The target is a cysteine dioxygenase family protein from an Actinomycetes bacterium, possibly a single domain of it.

Target sequence: MRPLSASPILASAGMSPRRLFPAGASDFPEDRSLSLGRLTTLAQSVAGAPHLWRPLVRHAPLERWYCRLYRGTHYEVWLLGWEVEQDTDIHDHGGSSGAFCVAEGTLAEYHTDELRSGALTRTEHEAGSTRAFDGACVHNLRNEGPGIASSLHAYSPPLTTMNYYTGGRSGVLERVRTLQVDGPEPGRTELHPEPHTLGNVG

The binder was a 115-residue nanobody, with this starting sequence: QVQLQESGGGLVQAGGSLRLSCAASGSDVSDARTTWYRQAPGKQREWVATMKSSGKPLYASSVEGRFTLSRDNAKNTVYLQMNSLKPEDTAVYYCNLFRIGVKYWGQGTQVTVSS

Computed backbone of the complex, before any changes:
């Protein structure tokens, strides 16, 4: 028997956008993309309902853990677990808009909407904090400690391709790879940060 | 351009000590988070310890009490003192420097702890 998808609670019998949101929150249509405000509410609502994610979340010491809770045609929701010093590398979202909410711990975000500036802004996000962004966002999220962190991420449309960047000379961001995120293994395609000497970046 | 050079690895008997060095050029270690990771054969990379830019260290639970970070700003170097070494500490140890969203890696240094 084939295992269920990476969103077992959200994909189980009775799963729907309505189960992700309180009664009366029927404004998450399945037939169109979500606005930034809707993405914000989605991430906040799931983070604020620990019974939906706390039994699922893991914090893996070797690579960043994540699980897709829901994927429809127009948006998706992910749960991420962060050990100390785990990050995402500098990336974009292939044109998707998104929002994340820190459910526990703290995450640092190094971000820009302008690749040519080369300057990243650091914002610290404590538990309960939500950050929304459009398709121009380029960022690196990192758990700078001292303990574990967990976060909920919503994207619209769902992620397909992500580009990755490095600081290059003089701080100008340079694209160094592109990753397909619709691959079959949620923990492997994005989270295999390799030492520089393995040739992954150069 | 930022470059990192690890050194100080080698073969040591269980219970012994080694000191690893991560020397940086092109960026100051005092402006960055300097992290040691390790990777044993057939395993994924594991976080070991981080020196914050403030000079405050963080340690993984598996090494706390046995490993100690220190930093020499004049030599632009972060050190990992490894005491009471166990065979399970056998790995390639990598230095990583993280500054304002960007990561830099060294080449790694082999530590082998014989029983």
């Amino acid at each position: 028997m084939r295992p269920l998808s990476a969103s077992p609670i959200l994909a189980s019998a009775g799963m729907s956008p309505r189960r992700l949101f309180p009664a009366g929150a029927s404004d998450f249509p399945e037939d169109r993309s979500l606005s930034l405000g809707r993405l914000t509410t989605l991430a906040q609502s799931v983070a604020g309902a620990p019974h939906l994610w706390r039994p699922l979340v893991r914090h893996a010491p070797l690579e960043r853990w994540y699980c897709r809770l829901y994927r429809g045609t127009h948006y998706e929701v992910w749960l991420l677990g962060w050990e100390v010093e785990q990050d995402t590398d500098i990336h974009d979202h292939g044109g998707s808009s998104g929002a994340f909410c820190v459910a526990e711990g703290t995450l640092a975000e190094y971000h820009t909407d302008e690749l040519r500036s080369g300057a990243l802004t650091r914002t610290e996000h404590e538990a309960g904090s939500t950050r929304a962004f459009d398709g121009a966002c380029v960022h690196n999220l990192r758990n700078e400690g001292p303990g574990i962190a967990s976060s909920l991420h919503a994207y619209s449309p769902p992620l397909t391709t992500m580009n990755y960047y490095t600081g290059g000379r003089s701080g100008v961001l340079e694209r160094v790879r592109t990753l397909q995120v619709d691959g079959p293994e949620p923990g492997r395609t994005e989270l295999h940060p390799e030492p520089h000497t393995l040739g992954n970046v150069g | 351009q930022v470059q990192l050079q690890e050194s100080g690895g080698g073969l040591v008997q269980a219970g012994g000590s080694l000191r690893l060095s991560c020397a940086a050029s092109g960026s100051d270690v005092s402006d960055a988070r300097t992290t040691w990771y390790r990777q044993a054969p057939g395993k994924q990379r594991e976080w070991v310890a981080t020196m914050k830019s403030s000079g405050k260290p963080l340690y993984a639970s598996s090494v706390e009490g046995r490993f100690t970070l220190s930093r020499d700003n004049a030599k632009n170097t972060v050190y990992l003192q490894m005491n009471s070494l166990k065979p399970e500490d056998t790995a390639v140890y990598y230095c990583n420097l993280f500054r304002i969203g960007v990561k830099y890696w060294g080449q790694g240094t082999q530590v082998t702890v014989s029983s």

The starting site took in the target's acidic E85, D87 and D89, the strand residues Y110, N140 and R142, and loops bearing L120 and P146. Numbering runs sequentially along each chain, following no antibody scheme. All structures and outcomes here were predicted by computation, and none was checked by experiment. Each design edited the baseline, the best binder up to that point, and was compared with it.

The first design was G101L/K103E, both in CDR3. The backbone of G101 had hydrogen-bonded to target N140, and K103 had formed salt bridges with target D87 and D89. This variant was predicted to engage the target far less strongly than the baseline did. No reliable pose emerged. A glutamate facing those aspartates probably turned attraction into repulsion, though the leucine may also have contributed.

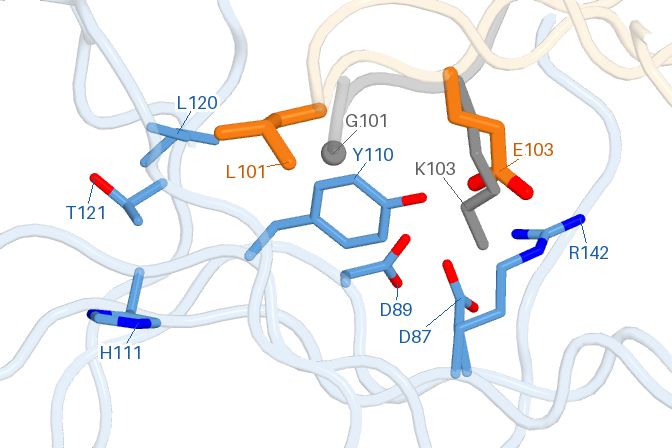
G101L/K103E laid onto the earlier pose near target D87, D89 and L120, with old side chains gray, new ones orange and target residues blue. Here and below, any dashes link polar atoms that lie close in one sampled model; the text follows the consensus of the predictions, so the two can differ.

I100T/V102R changed the CDR3 residues that had rested on target L120 and grazed I90, T166 and G167, respectively. Against the baseline, it likely tied on binding and was not kept. In a shifted pose, R102 hydrogen-bonded to target T166 and the G167 backbone, while T100 only brushed L120. New polar contacts may have offset lost nonpolar packing.

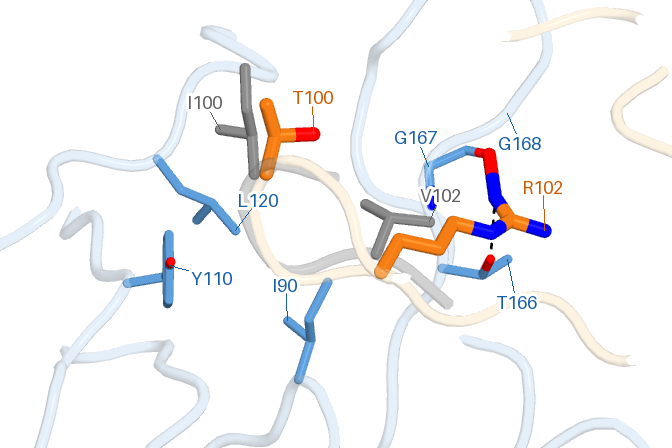
I100T/V102R beside target L120, T166 and G167.

I100L/K103H altered the contact with target L120 and the lysine bridging D87 and D89. Its predicted binding was weaker than the baseline's. L100 made only glancing contact, and H103 hydrogen-bonded to target D87 without forming salt bridges. Histidine, shorter and mostly neutral, was probably a poor substitute beside an acidic pair.

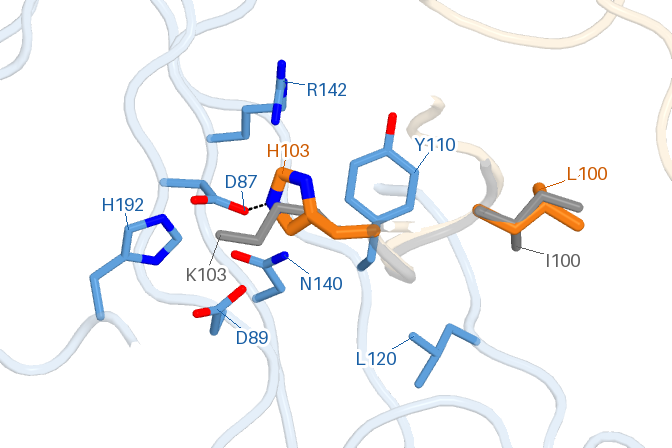
I100L/K103H with target D87, D89 and L120.

In L58I/F98Y/K103N, the replaced residues had lain against target P146 (L58, in CDR2), Y110 and R142 (F98, in CDR3), and the aspartate pair (K103). Relative to the baseline, the edits made the modelled interaction much weaker. The binder could not be placed with confidence. Losing the lysine's charge was one plausible cause, inseparable from the other edits.

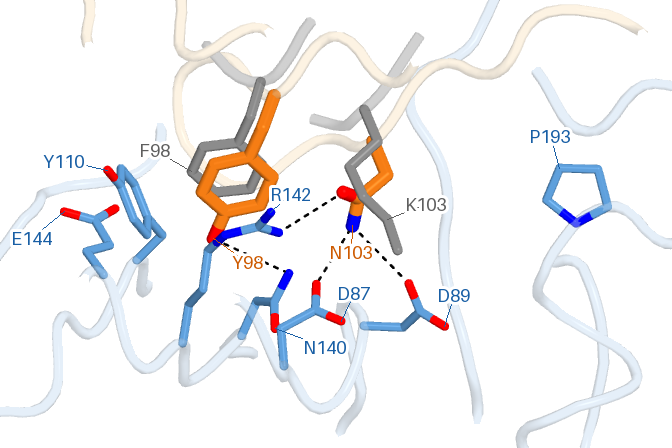
F98Y and K103N near target D87, D89, Y110 and R142.

L58M/G101Y replaced the leucine on target P146 and the glycine bonded to N140. Predicted binding rose, and this became the baseline. M58 covered target G145 and P146, while Y101 hydrogen-bonded to the G118 backbone and packed against L120, G167, G171 and L173. The pose shifted, giving binder R33 an added salt bridge to target E144 at the cost of some framework contacts. The tyrosine plausibly filled space that glycine had left empty, although neither edit was tried alone.

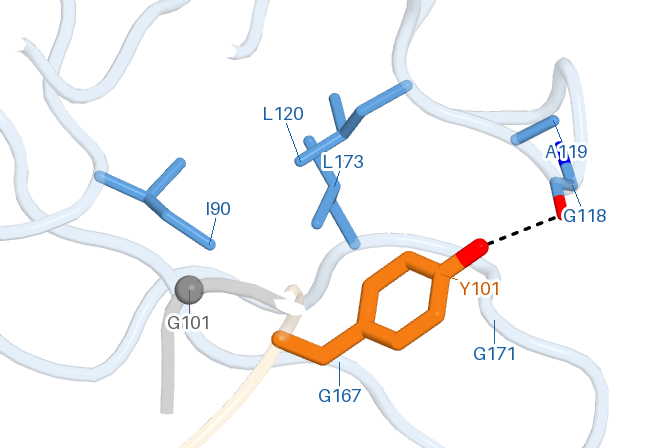
G101Y among target G118, L120, G167 and L173, with the old binder laid onto the new pose.

I100Y/Y101G/V102T rewrote the CDR3 tip, where I100 had touched target Y110, Y101 had sat between L120 and L173, and V102 had skimmed T166 and G167. The variant was computed to engage the target far less strongly than the baseline did. It adopted a different pose, with Y100 on target Y164, V176 and R177, and T102 bonded to R177. Removing Y101 may have released the loop from its seat.

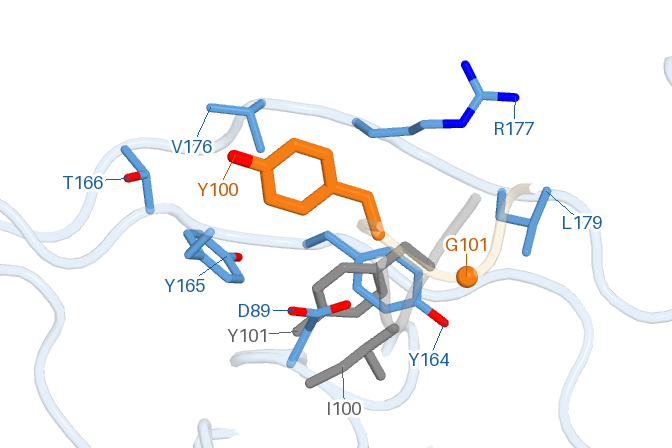
I100Y and Y101G near target D89, Y164 and R177, with the old binder laid onto the new pose.

D28I/M58Y/V102T changed a CDR1 aspartate with no lasting contact, the methionine over target G145 and P146, and the valine near T166. Against the baseline, it likely lost on binding by a wide margin. Y58 added packing on target V84 and hydrogen bonds to E85 and the E144 backbone, but binder T50 lost its bond to E85. The contacts did not explain so large a fall, though the tyrosine hydroxyl may have competed with T50.

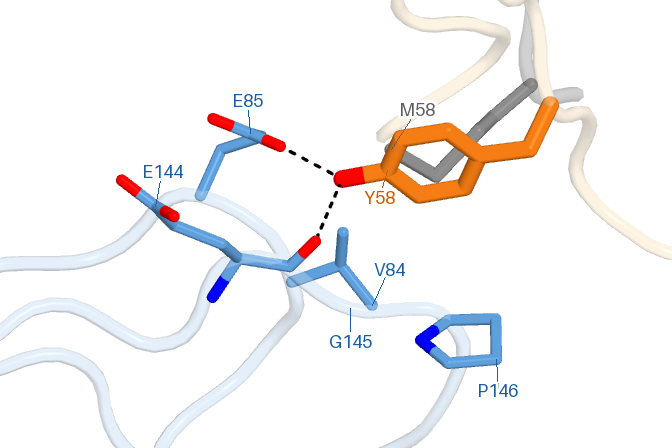
M58Y beside target V84, E85, E144 and P146.

R33Y/Y101N/K103Q replaced the CDR1 arginine paired with target E85 and E144, the tyrosine on L120, and the lysine paired with D87 and D89. Compared with the baseline, its predicted binding was much weaker. No trustworthy pose was found, presumably because both charged anchors and a large packing surface went at once.

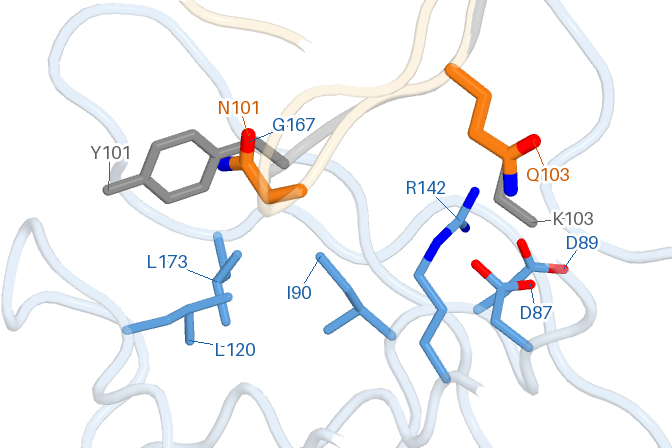
Y101N and K103Q laid onto the earlier pose near target D87, D89, L120 and L173.

In T35P/T50V/K103Y, CDR1's T35 had been just within reach of target E85, CDR2's T50 had hydrogen-bonded to it, and K103 had held the aspartates. The edits made the modelled interaction far weaker than the baseline's, and the pose was uncertain. Valine could not supply the hydrogen bond, tyrosine lacked the charge, and proline may have distorted the backbone.

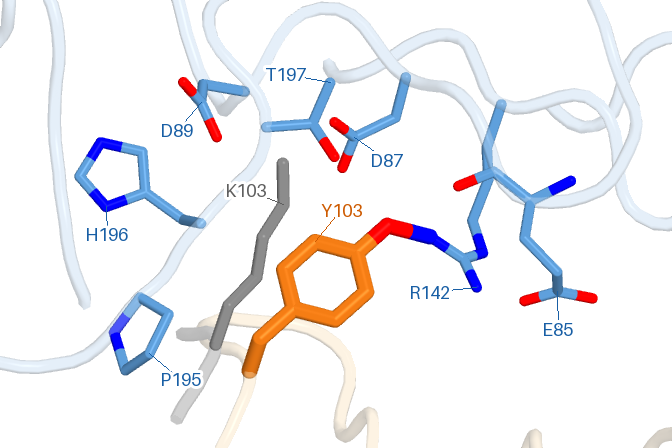
K103Y near target E85, D87 and D89.

S54D/V102D changed a CDR2 serine with no persistent contact and the valine at the edge of target T166 and G167. Predicted binding rose, and both edits were carried forward. The contacts stayed essentially the same and offered no explanation. The added negative charge may have acted at longer range.

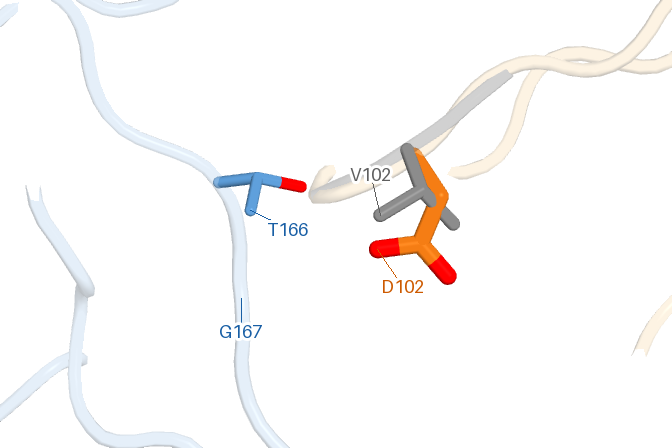
V102D next to target T166 and G167.

M58F/I100Y placed aromatic rings where methionine had met target P146 and isoleucine had met Y110 and L120. This variant was expected to engage the target less strongly than the baseline did. F58 spread across target V84, G145 and P146, but Y100 retained only Y110. Losing L120 may have outweighed the broader packing at position 58.

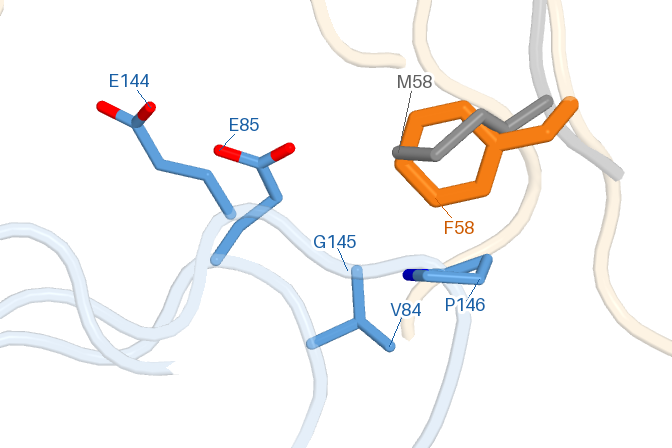
M58F against target V84, G145 and P146.

M58R/F98E put charges in place of the residues lying on target P146 and on Y110 and R142. Against the baseline, it likely lost heavily on binding. It yielded no dependable pose. Both spots probably preferred nonpolar packing, even with opposite charges nearby on the target.

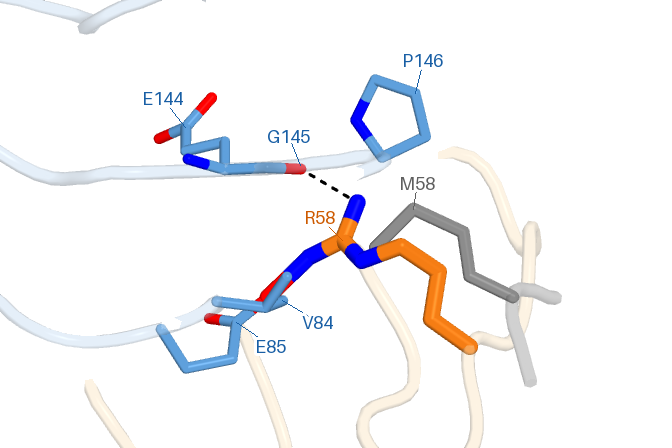
M58R near target E85, E144 and P146.

M58I/Y101G altered the contact with target P146 and removed the tyrosine that had packed on L120, G167 and L173 and bonded to the surrounding backbone. Predicted binding was weaker than the baseline's. I58 scarcely reached the target, and G101 returned to its backbone bond with target N140. The shifted pose also brought binder R99 against the like-charged target R169. Lost packing at both edited positions was the likeliest cause.

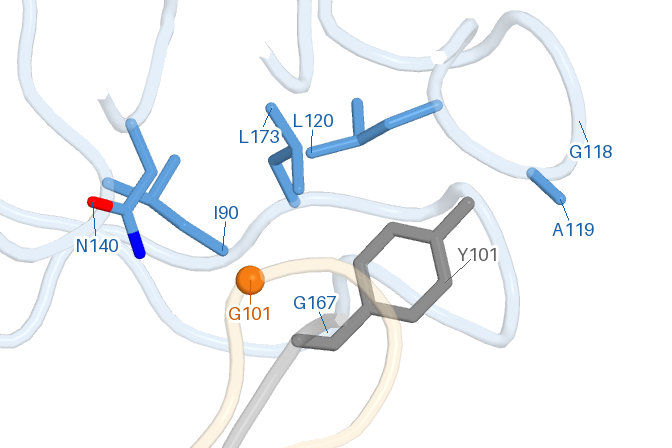
Y101G among target G118, L120, N140 and L173.

R33Y/D102S exchanged the arginine bridging target E85 and E144 and the aspartate lightly touching T166 and G167. Relative to the baseline, it made the computed interaction much weaker, with no convincing pose. Since position 102 had made so little contact, the missing arginine was the stronger suspect.

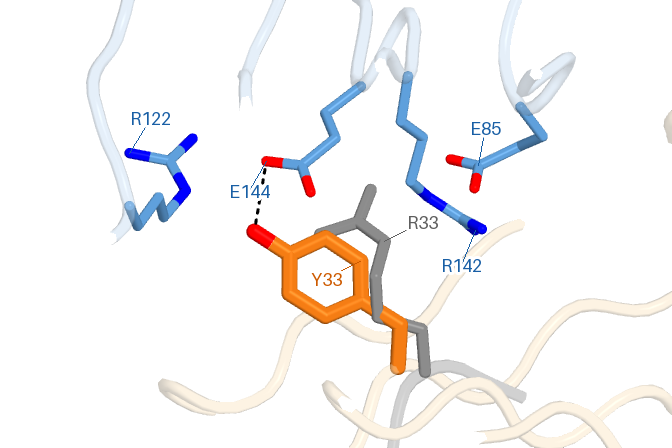
R33Y beside target E85, R142 and E144.

R33F/K103Y swapped in aromatics for the residues paired with target E85 and E144 and with D87 and D89. Predicted binding dropped sharply, and the binder's placement was unreliable. Uncharged rings apparently could not stand in for salt bridges on this acidic surface.

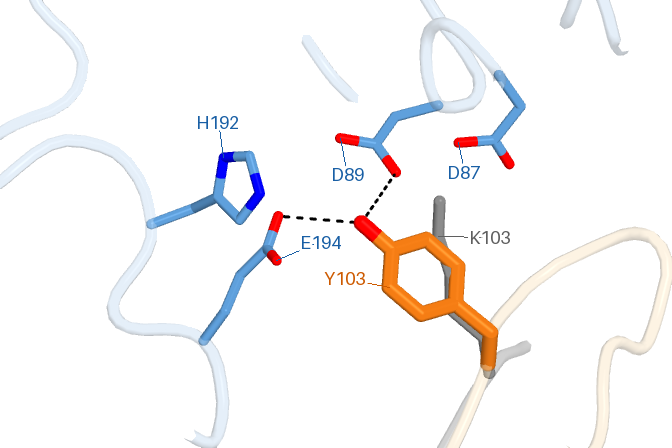
K103Y close to target D87 and D89.

M58F/R99D/I100Y revisited the residues on target P146 and on Y110 and L120, and reversed the charge of CDR3's R99, which had no stable contact in the baseline. The variant was predicted to engage the target more strongly than the baseline did, and replaced it. F58 and Y100 packed as they had in M58F/I100Y, so the difference between those designs isolated R99D. D99 made no lasting contact itself, but binder Y101 now reached target I90, and D102 packed on T166 and bonded to the G167 backbone. Removing a positive charge that could approach target R169 may have let CDR3 settle closer.

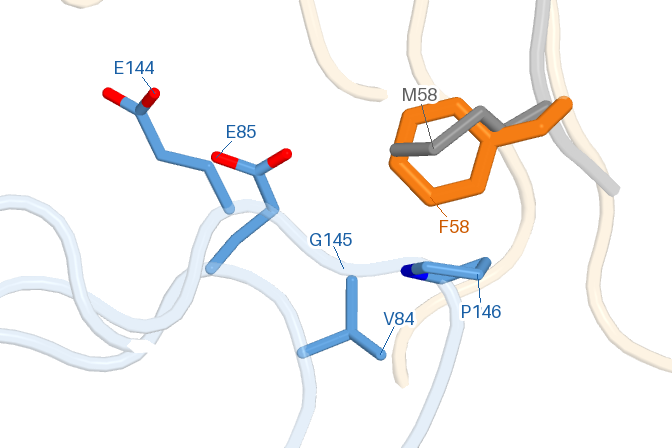
M58F with target V84, G145 and P146.

F98Y/Y100R changed the rings that had both packed on target Y110, with F98 also on R142. Against the baseline, it likely lost on binding by a large margin. Y98 instead hydrogen-bonded to target D87 and N140, R100 made only marginal contacts, and in the shifted pose binder Y101 lost target I90 and G118. The new hydroxyl may have drawn the loop out of position, and arginine may have been unwelcome near target R142.

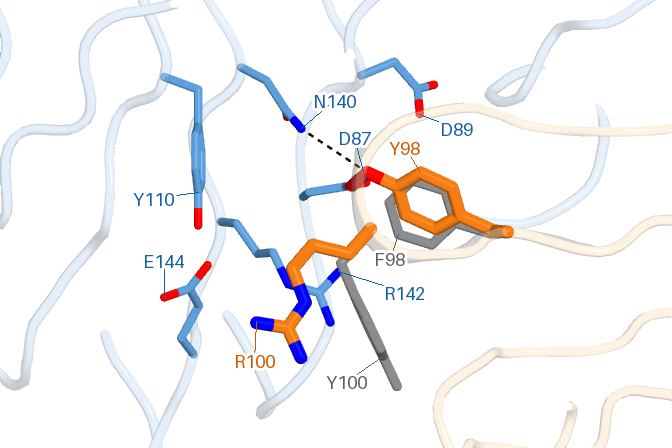
F98Y/Y100R near target D87, Y110, N140 and R142, with the old binder laid onto the new pose.

The best design overall carried S54D/L58F/R99D/I100Y/G101Y/V102D. It was predicted to bind far better than the starting nanobody, with a confidently modelled interface.

Final sequence: QVQLQESGGGLVQAGGSLRLSCAASGSDVSDARTTWYRQAPGKQREWVATMKSDGKPFYASSVEGRFTLSRDNAKNTVYLQMNSLKPEDTAVYYCNLFDYYDKYWGQGTQVTVSS

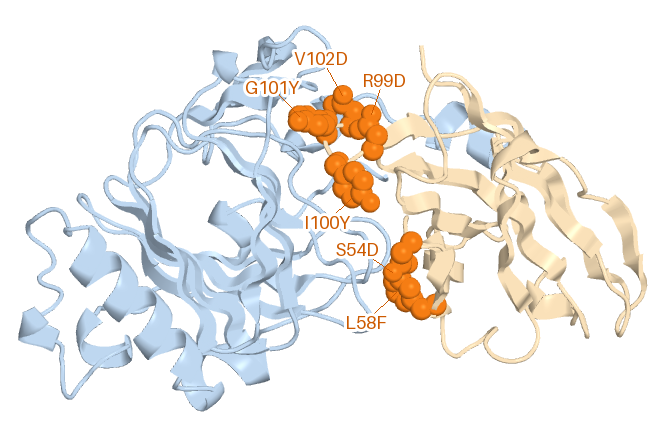
The final complex, with the target pale blue, the binder pale orange and side chains that differ from the start as orange spheres.

The predictions favored a binder with two positive anchors, R33 for target E85 and E144 and K103 for target D87 and D89. Every design replacing either fared worse, though always alongside other edits. They also favored phenylalanine at binder position 98 against target Y110 and R142, tyrosine at 101 among target I90, L120, G167 and L173, and the T50 hydroxyl for target E85. At 58, methionine or phenylalanine suited the surface around target P146, while Y100 was acceptable in company with D99. Aspartate was favored at binder position 99, and at 54 and 102 as a pair, despite limited direct contact. The changes to avoid were neutralizing or reversing the anchors, shrinking Y101, and introducing a charge or hydroxyl at 58 or 98.